# Changing a minibinder against ribonuclease VapC

The target was the bacterial ribonuclease VapC: MRLVDSCGWIEFFTNGPSADEYEAELSASPERIVVPTVVLHEVYKFLLRTAGEETALRCAGRMTSCRIVDLDAVIALEGADLAVRHKLAMADAIVLATASREGAELVTSDADLKGLPSVRFLPKK

The starting binder was a 64-residue miniprotein: MKKKTKEEKRREKLERAKERLRKLMERIIDFLEENGGSDDEETKRKLEYKLDRFYVNAKIVANL

The two are predicted to dock like this:
């Protein structure tokens, strides 16, 4: 089980310098890719601004073919605990809590998450 | 030291985006040559993902 954060999905879709590395992470079976709804929201919003509604909906469709995980009360409380403990922004904490609940490895290039449990840091190119 | 104009910055961004698109097209062609005739689901998914990257990047270039 893998969880790619918003920046990783954006890097993949926009063909950024690390897009090949994130494509390799995302090429597993769709049911093994965890997509928190907060990640879906952030990626959709970014693409809506930069590439237009049709493109944003197409990419959201690709993401929703994966294992979508809603922000429920348990993830919300676990996320709040992680945010206080590790001084994380709300979205990062929700993403990390979601990865923990799903038994997923969080793949990220965000240095704020480097070294946390269940996080695999993918350096930017 | 000269200050770049807004138009010069946009043009540079556009040229970098075009070059990335050309490289991605080359990767797609190479992928097809290396994996031609493969019917496994992982190979199909990898191709679909490369095509998604190409489509999104092309739309971004069109909006610059």
């Amino acid at each position: 089980m893998r969880l790619v954060d918003s920046c990783g999905w954006i890097e993949f879709f926009t063909n950024g310098p690390s897009a090949d590395e994130y494509e390799a992470e995302l090429s597993a079976s769709p049911e093994r890719i965890v997509v928190p709804t907060v990640v879906l929201h952030e990626v959709y919003k970014f693409l809506l601004r930069t590439a237009g509604e049709e493109t944003a909906l197409r990419c959201a469709g690709r993401m929703t073919s994966c294992r979508i995980v809603d922000l429920d009360a348990v993830i919300a409380l676990e996320g709040a605990d992680l945010a206080v403990r590790h001084k994380l922004a709300m979205a990062d904490a929700i993403v990390l809590a979601t990865a923990s609940r799903e038994g997923a490895e969080l793949v990220t290039s965000d240095a704020d998450l480097k070294g946390l449990p269940s996080v695999r840091f993918l350096p930017k190119k | 030291m000269k200050k770049k104009t807004k138009e010069e910055k946009r043009r540079e961004k556009l040229e970098r985006a075009k070059e990335r698109l050309r490289k991605l097209m080359e990767r797609i062609i190479d992928f097809l040559e290396e994996n031609g005739g493969s019917d496994d689901e992982e190979t199909k998914r990898k191709l679909e993902y490369k095509l998604d990257r190409f489509y999104v990047n092309a739309k971004i270039v069109a909006n610059l």

Every structure and binding effect described here was computed rather than measured.

Round 1. Leu24→Tyr/Arg27→Leu came out behind the starting binder in the prediction. On the binder's first helix, Leu24 had rested against the target's Asn15, while Arg27 formed a salt bridge with the target's Asp20. Leucine cannot replace that charge pairing, and tyrosine needs more room, so either may have hurt. The variant had no reliable pose.

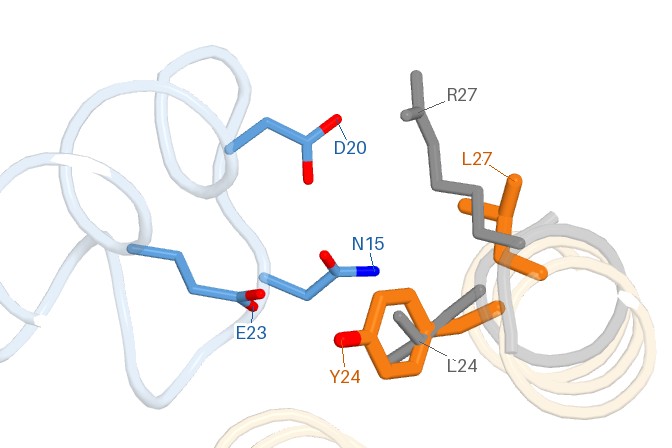
Leu24→Tyr/Arg27→Leu near the target's Asn15, Asp20 and Glu23, with old side chains gray, new ones orange and target residues blue. Only one of the repeated predictions is pictured each time, with dashes for its possible hydrogen bonds; the text counts only contacts that most of the models share.

Round 2. Leu21→Pro/Arg53→Leu/Ile60→Val was predicted to weaken binding sharply. Arg53, on the second helix, had packed against the target's Phe12 and Ala19, hydrogen-bonded to Asn15 and paired with Asp20 and Glu23. Leucine offers none of that polar chemistry. Proline could also have disrupted the first helix, and valine shortened a side chain touching the target's Thr14. No convincing complex emerged.

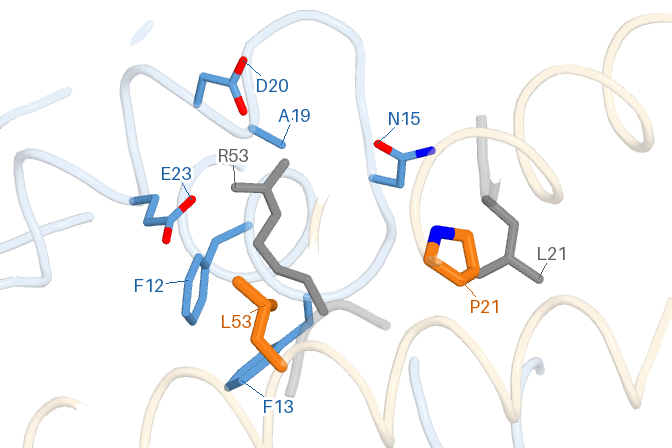
Arg53→Leu and Leu21→Pro with the target's Phe12, Asn15, Asp20 and Glu23.

Round 3. With Leu21→Ile/Glu48→Gln/Asp52→Thr, the modelled interaction got weaker. Leu21 had only grazed the target, but Glu48 had paired with the target's Arg62, and Asp52 with Arg58 and Arg62. Removing negative charge opposite these arginines is a plausible cause, although the new pose was too uncertain to interpret.

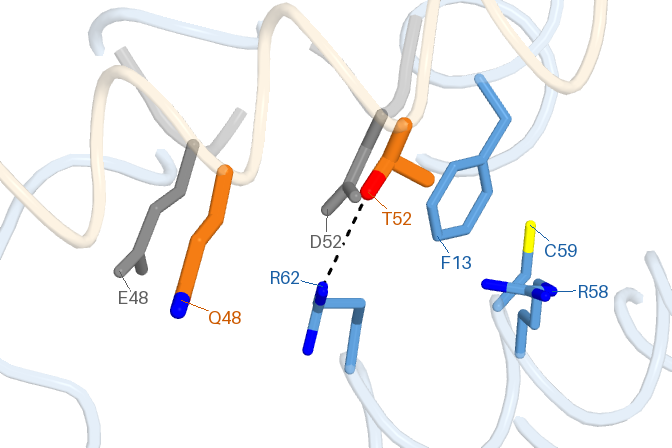
Asp52→Thr and Glu48→Gln beside the target's Arg58 and Arg62.

Round 4. Tyr49→Leu/Lys50→Leu/Arg53→Lys left predicted binding about level, so the parent sequence stayed. Leu49 kept most of the tyrosine's packing, while Leu50 gave up a salt bridge to the target's Glu23. Lys53 still reached Asn15 and Glu23 on the target, but not Asp20, and the binder's Arg27 picked up Glu23. Gains and losses may have cancelled.

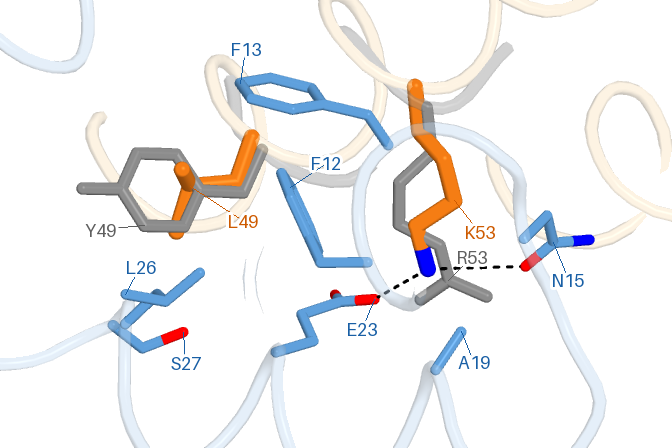
Arg53→Lys and Tyr49→Leu among the target's Phe12, Asn15, Glu23 and Leu26.

Round 5. Leu24→Met/Ile60→Leu came out ahead in the prediction and became the parent sequence. Methionine kept the contact with the target's Asn15, while position 60, late in the second helix, shifted from the target's Thr14 to Ala51. Both new side chains suit a helix and may have settled more comfortably, but neither was tested alone.

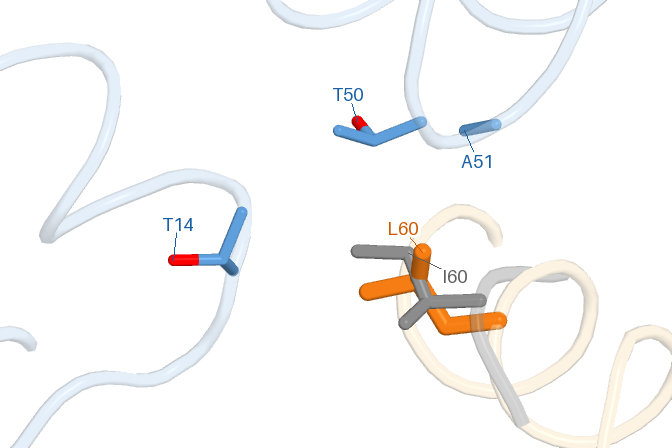
Ile60→Leu near the target's Thr14, Thr50 and Ala51.

Round 6. Asp52→Phe made the modelled interaction much weaker. The aspartate had touched the target's Phe13 and formed salt bridges with Arg58 and Arg62. A bulky, uncharged ring cannot form those bridges, and the binder no longer docked convincingly. This lone change suggested that the site favors a small acid.

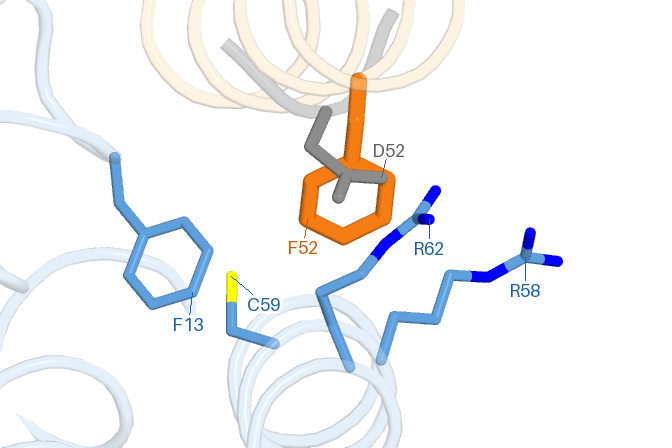
Asp52→Phe beside the target's Phe13, Arg58 and Arg62.

Round 7. Arg53→Lys/Leu60→Arg fell far behind in the prediction, with no dependable pose. Lysine has fewer hydrogen-bonding options than arginine, but had been tolerated at 53 in round 4. That cast suspicion on position 60, where a long, charged side chain replaced a hydrophobic one resting on the target's Ala51.

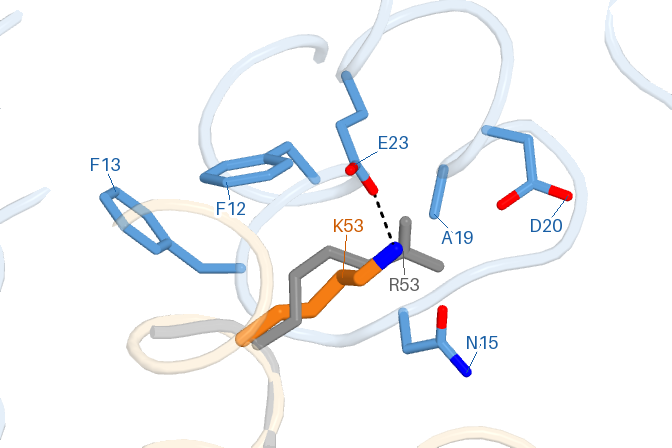
Arg53→Lys near the target's Phe12, Asn15, Asp20 and Glu23.

Round 8. For Arg45→Lys/Arg53→Tyr/Lys59→Gln, predicted binding dropped steeply. Arg45 had hydrogen-bonded to the target's backbone at Ser27 and Ala28, and Lys59 had paired with the target's Glu54. Tyrosine put a rigid ring where the flexible Arg53 had reached polar partners. Without a trustworthy pose, these possible costs could not be separated.

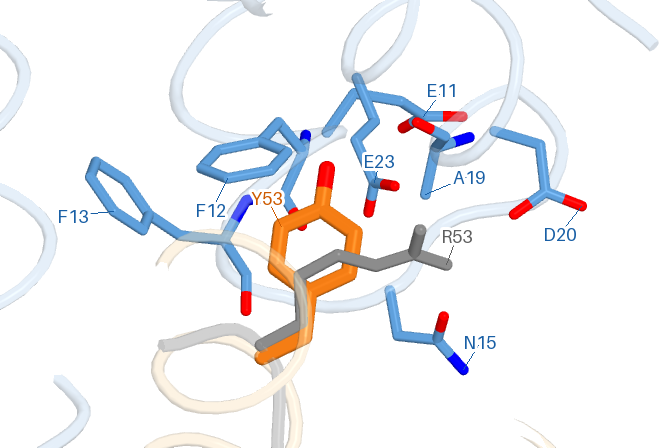
Arg53→Tyr, laid onto the earlier design's pose, near the target's Phe12, Asn15 and Glu23.

Round 9. Leu51→Phe made no real difference in the prediction and was not kept. Both side chains merely brushed the target's Arg58, so the larger ring apparently found nothing more to grip.

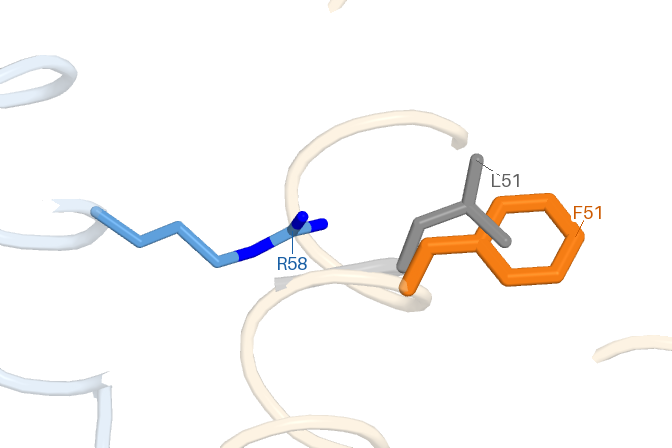
Leu51→Phe next to the target's Arg58.

Round 10. The modelled interaction got far weaker with Arg53→Phe/Tyr55→Val/Val56→Glu. Phenylalanine removed the polar groups at 53, and valine shrank a side chain lying on the target's Thr55 and Arg58. Glutamate brought charge to where Val56 had packed against the target's Phe13 and Thr55, probably a poor match for that aromatic ring. The binder's placement became uncertain.

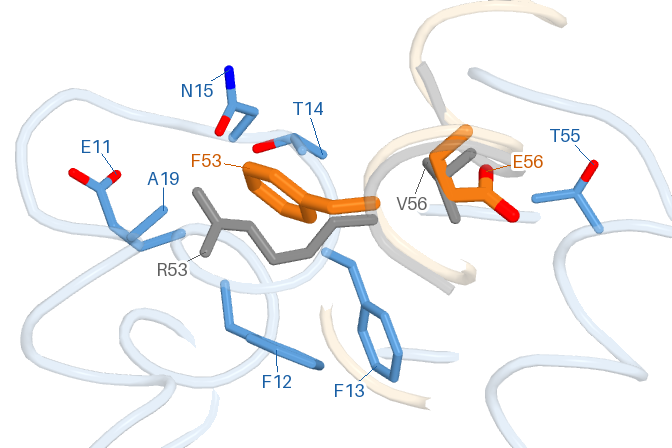
Arg53→Phe and Val56→Glu, laid onto the earlier design's pose, near the target's Phe12, Phe13 and Thr55.

Round 11. Tyr49→Leu was predicted to strengthen binding greatly and was carried forward. Leucine retained the packing against the target's Phe12, Leu26, Ser27 and Arg62, while shedding the Glu23 contact and a hydrogen bond to the Leu26 backbone. The binder's Arg45 now bonded to that backbone in place of Ser27's. A compact hydrophobic side chain seemed to fit this partly greasy site better. In round 4, the accompanying changes or the different parent sequence may have masked the benefit.

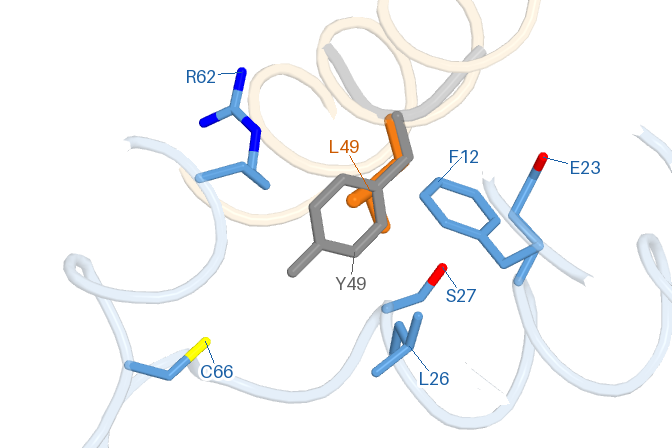
Tyr49→Leu among the target's Phe12, Leu26, Ser27 and Arg62.

Round 12. Met24→Tyr/Lys46→Thr/Lys50→His came out well behind in the prediction and lacked a credible pose. Lys46 had lain against the target's Ser27, and Lys50 had paired with Glu23, a job for which the shorter, mostly neutral histidine is poorly suited. Tyrosine at 24, by the target's Asn15, again appeared in a losing combination, though never alone.

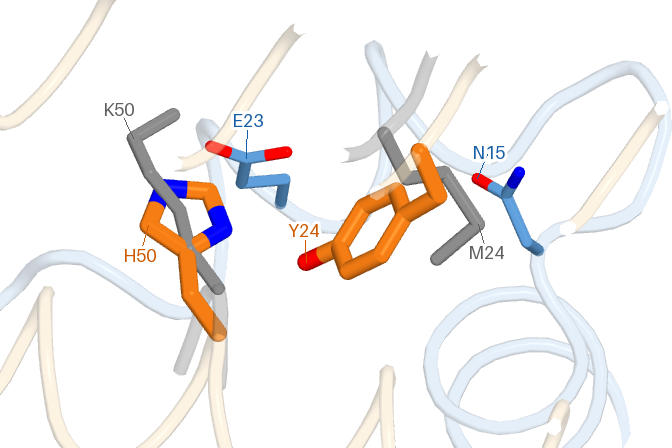
Met24→Tyr and Lys50→His near the target's Asn15 and Glu23.

Round 13. Met24→Asn/Arg45→Lys/Asp52→Trp weakened predicted binding heavily. Tryptophan packed against the target's Phe12, Arg58, Cys59 and Arg62, but the aspartate's salt bridges were gone. Lys45 traded arginine's backbone hydrogen bonds for one to the target's Ser29, and Asn24 hardly reached Asn15. As round 6 had suggested, aromatic bulk seemed a poor substitute for charge at 52.

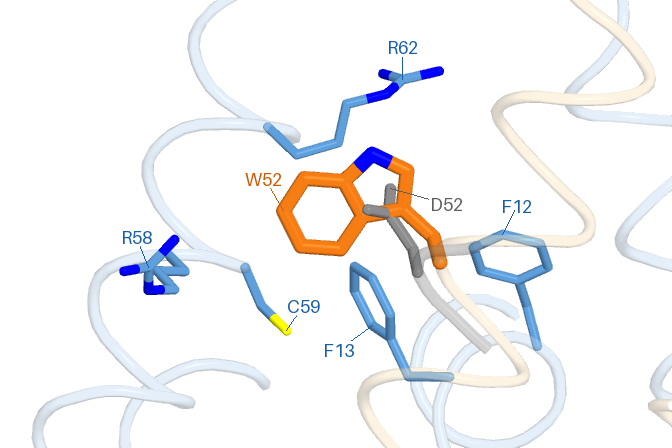
Asp52→Trp against the target's Phe12, Arg58, Cys59 and Arg62.

Round 14. Leu51→Asp/Arg53→Lys also left the modelled interaction much weaker, with no settled pose. Leu51 had scarcely touched the target, so its contacts explained little; aspartate may instead have destabilized the binder's own helix. Lysine may also have been a poorer partner than arginine for the target's Asn15, Asp20 and Glu23.

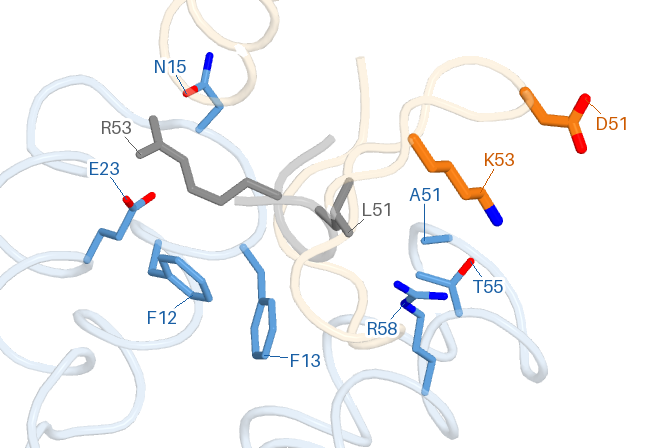
Arg53→Lys and Leu51→Asp, laid onto the earlier design's pose, near the target's Asn15, Glu23 and Arg58.

Round 15. Glu19→Lys/Arg53→Gln/Tyr55→Val moved ahead in the prediction and became the parent sequence. Gln53 gave up the salt bridges, instead hydrogen-bonding to the backbone of the target's Phe12 and packing on Phe12, Phe13 and Asn15. Val55 kept tyrosine's partners, the target's Thr55 and Arg58, while position 19 made no steady contact before or after. Farther along, the binder's Val56 gained the target's Leu47, Lys59 moved from Glu54 to Ala51, and Leu60 reached Thr50. Smaller side chains may have let the helix sit more snugly, but no single change could be credited.

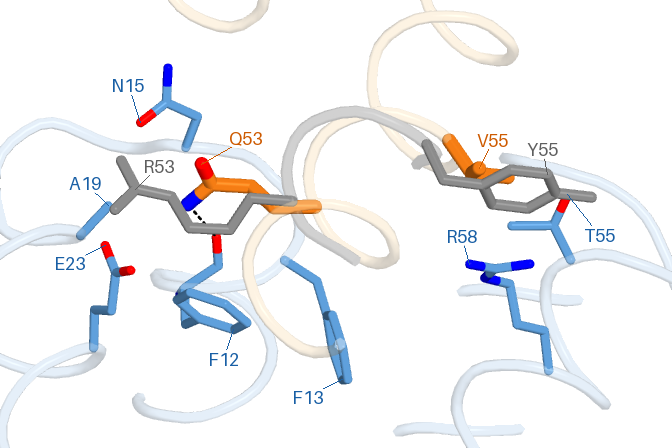
Arg53→Gln and Tyr55→Val with the target's Phe12, Phe13, Asn15, Thr55 and Arg58.

Round 16. With Thr43→Val/Lys59→Gln, predicted binding held steady, and the parent sequence remained. Position 43 had no lasting contact with the target either way, and glutamine rested on the target's Ala51 just as lysine had.

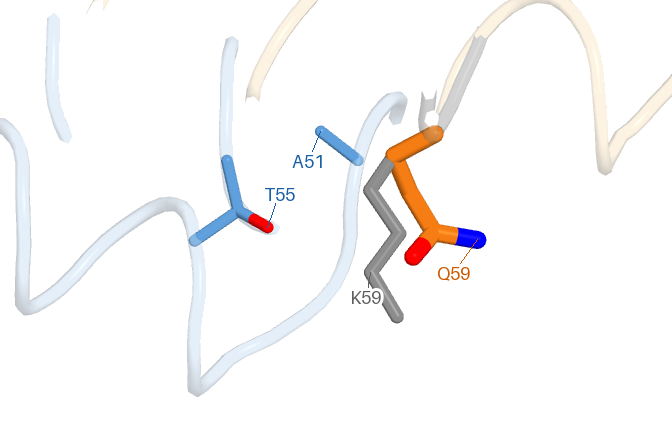
Lys59→Gln near the target's Ala51 and Thr55.

Round 17. Lys59→Gln alone finished about even in the prediction and was not adopted. The contact with the target's Ala51 persisted, although the binder's Val55 slipped off the target's Thr55. Lys59 no longer formed a salt bridge in this parent sequence, which probably made its charge dispensable.

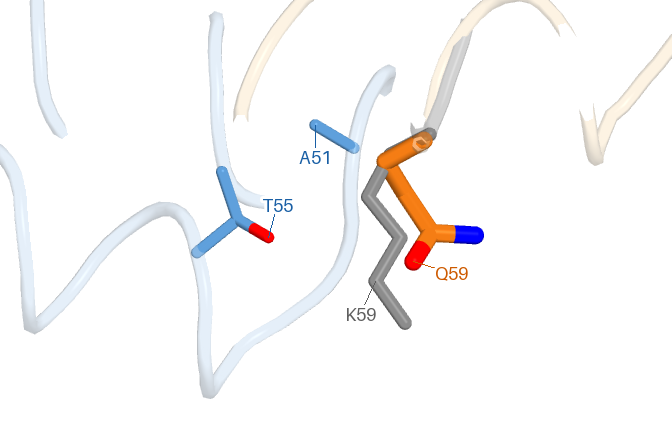
Lys59→Gln on its own, beside the target's Ala51 and Thr55.

The best design came from round 15 and carried Glu19→Lys/Leu24→Met/Tyr49→Leu/Arg53→Gln/Tyr55→Val/Ile60→Leu. It had a confidently modelled interface and came out far ahead of the starting binder in the prediction.

Its sequence was: MKKKTKEEKRREKLERAKKRLRKMMERIIDFLEENGGSDDEETKRKLELKLDQFVVNAKLVANL

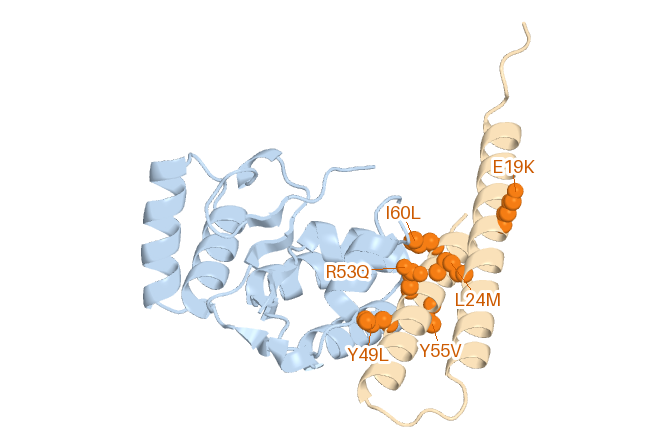
The final complex, with the target pale blue, the binder pale orange and side chains that differ from the start as orange spheres.

Against VapC, the predictions favor an interface carried by the binder's second helix, with modestly sized hydrophobic side chains. Leucine at 49, against the target's Phe12 and Leu26, has the clearest support, joined by valines at 55 and 56 and leucine at 60. Position 53 appears to suit a flexible hydrogen-bonding residue, with glutamine in the best design, so a positive charge is not required there.

Around this core, the predictions favor keeping Asp52 and Glu48 opposite the target's Arg58 and Arg62, and Arg45 against the target's backbone at Leu26 and Ala28. The best design also keeps Arg27 and Lys50 facing the target's Asp20 and Glu23, with Met24 on Asn15. The clearest thing to avoid is an aromatic ring at 52. Rings at 24 or 53, charges at 56 or 60, aspartate at 51 and proline at 21 also look risky, although each was tried only alongside other changes.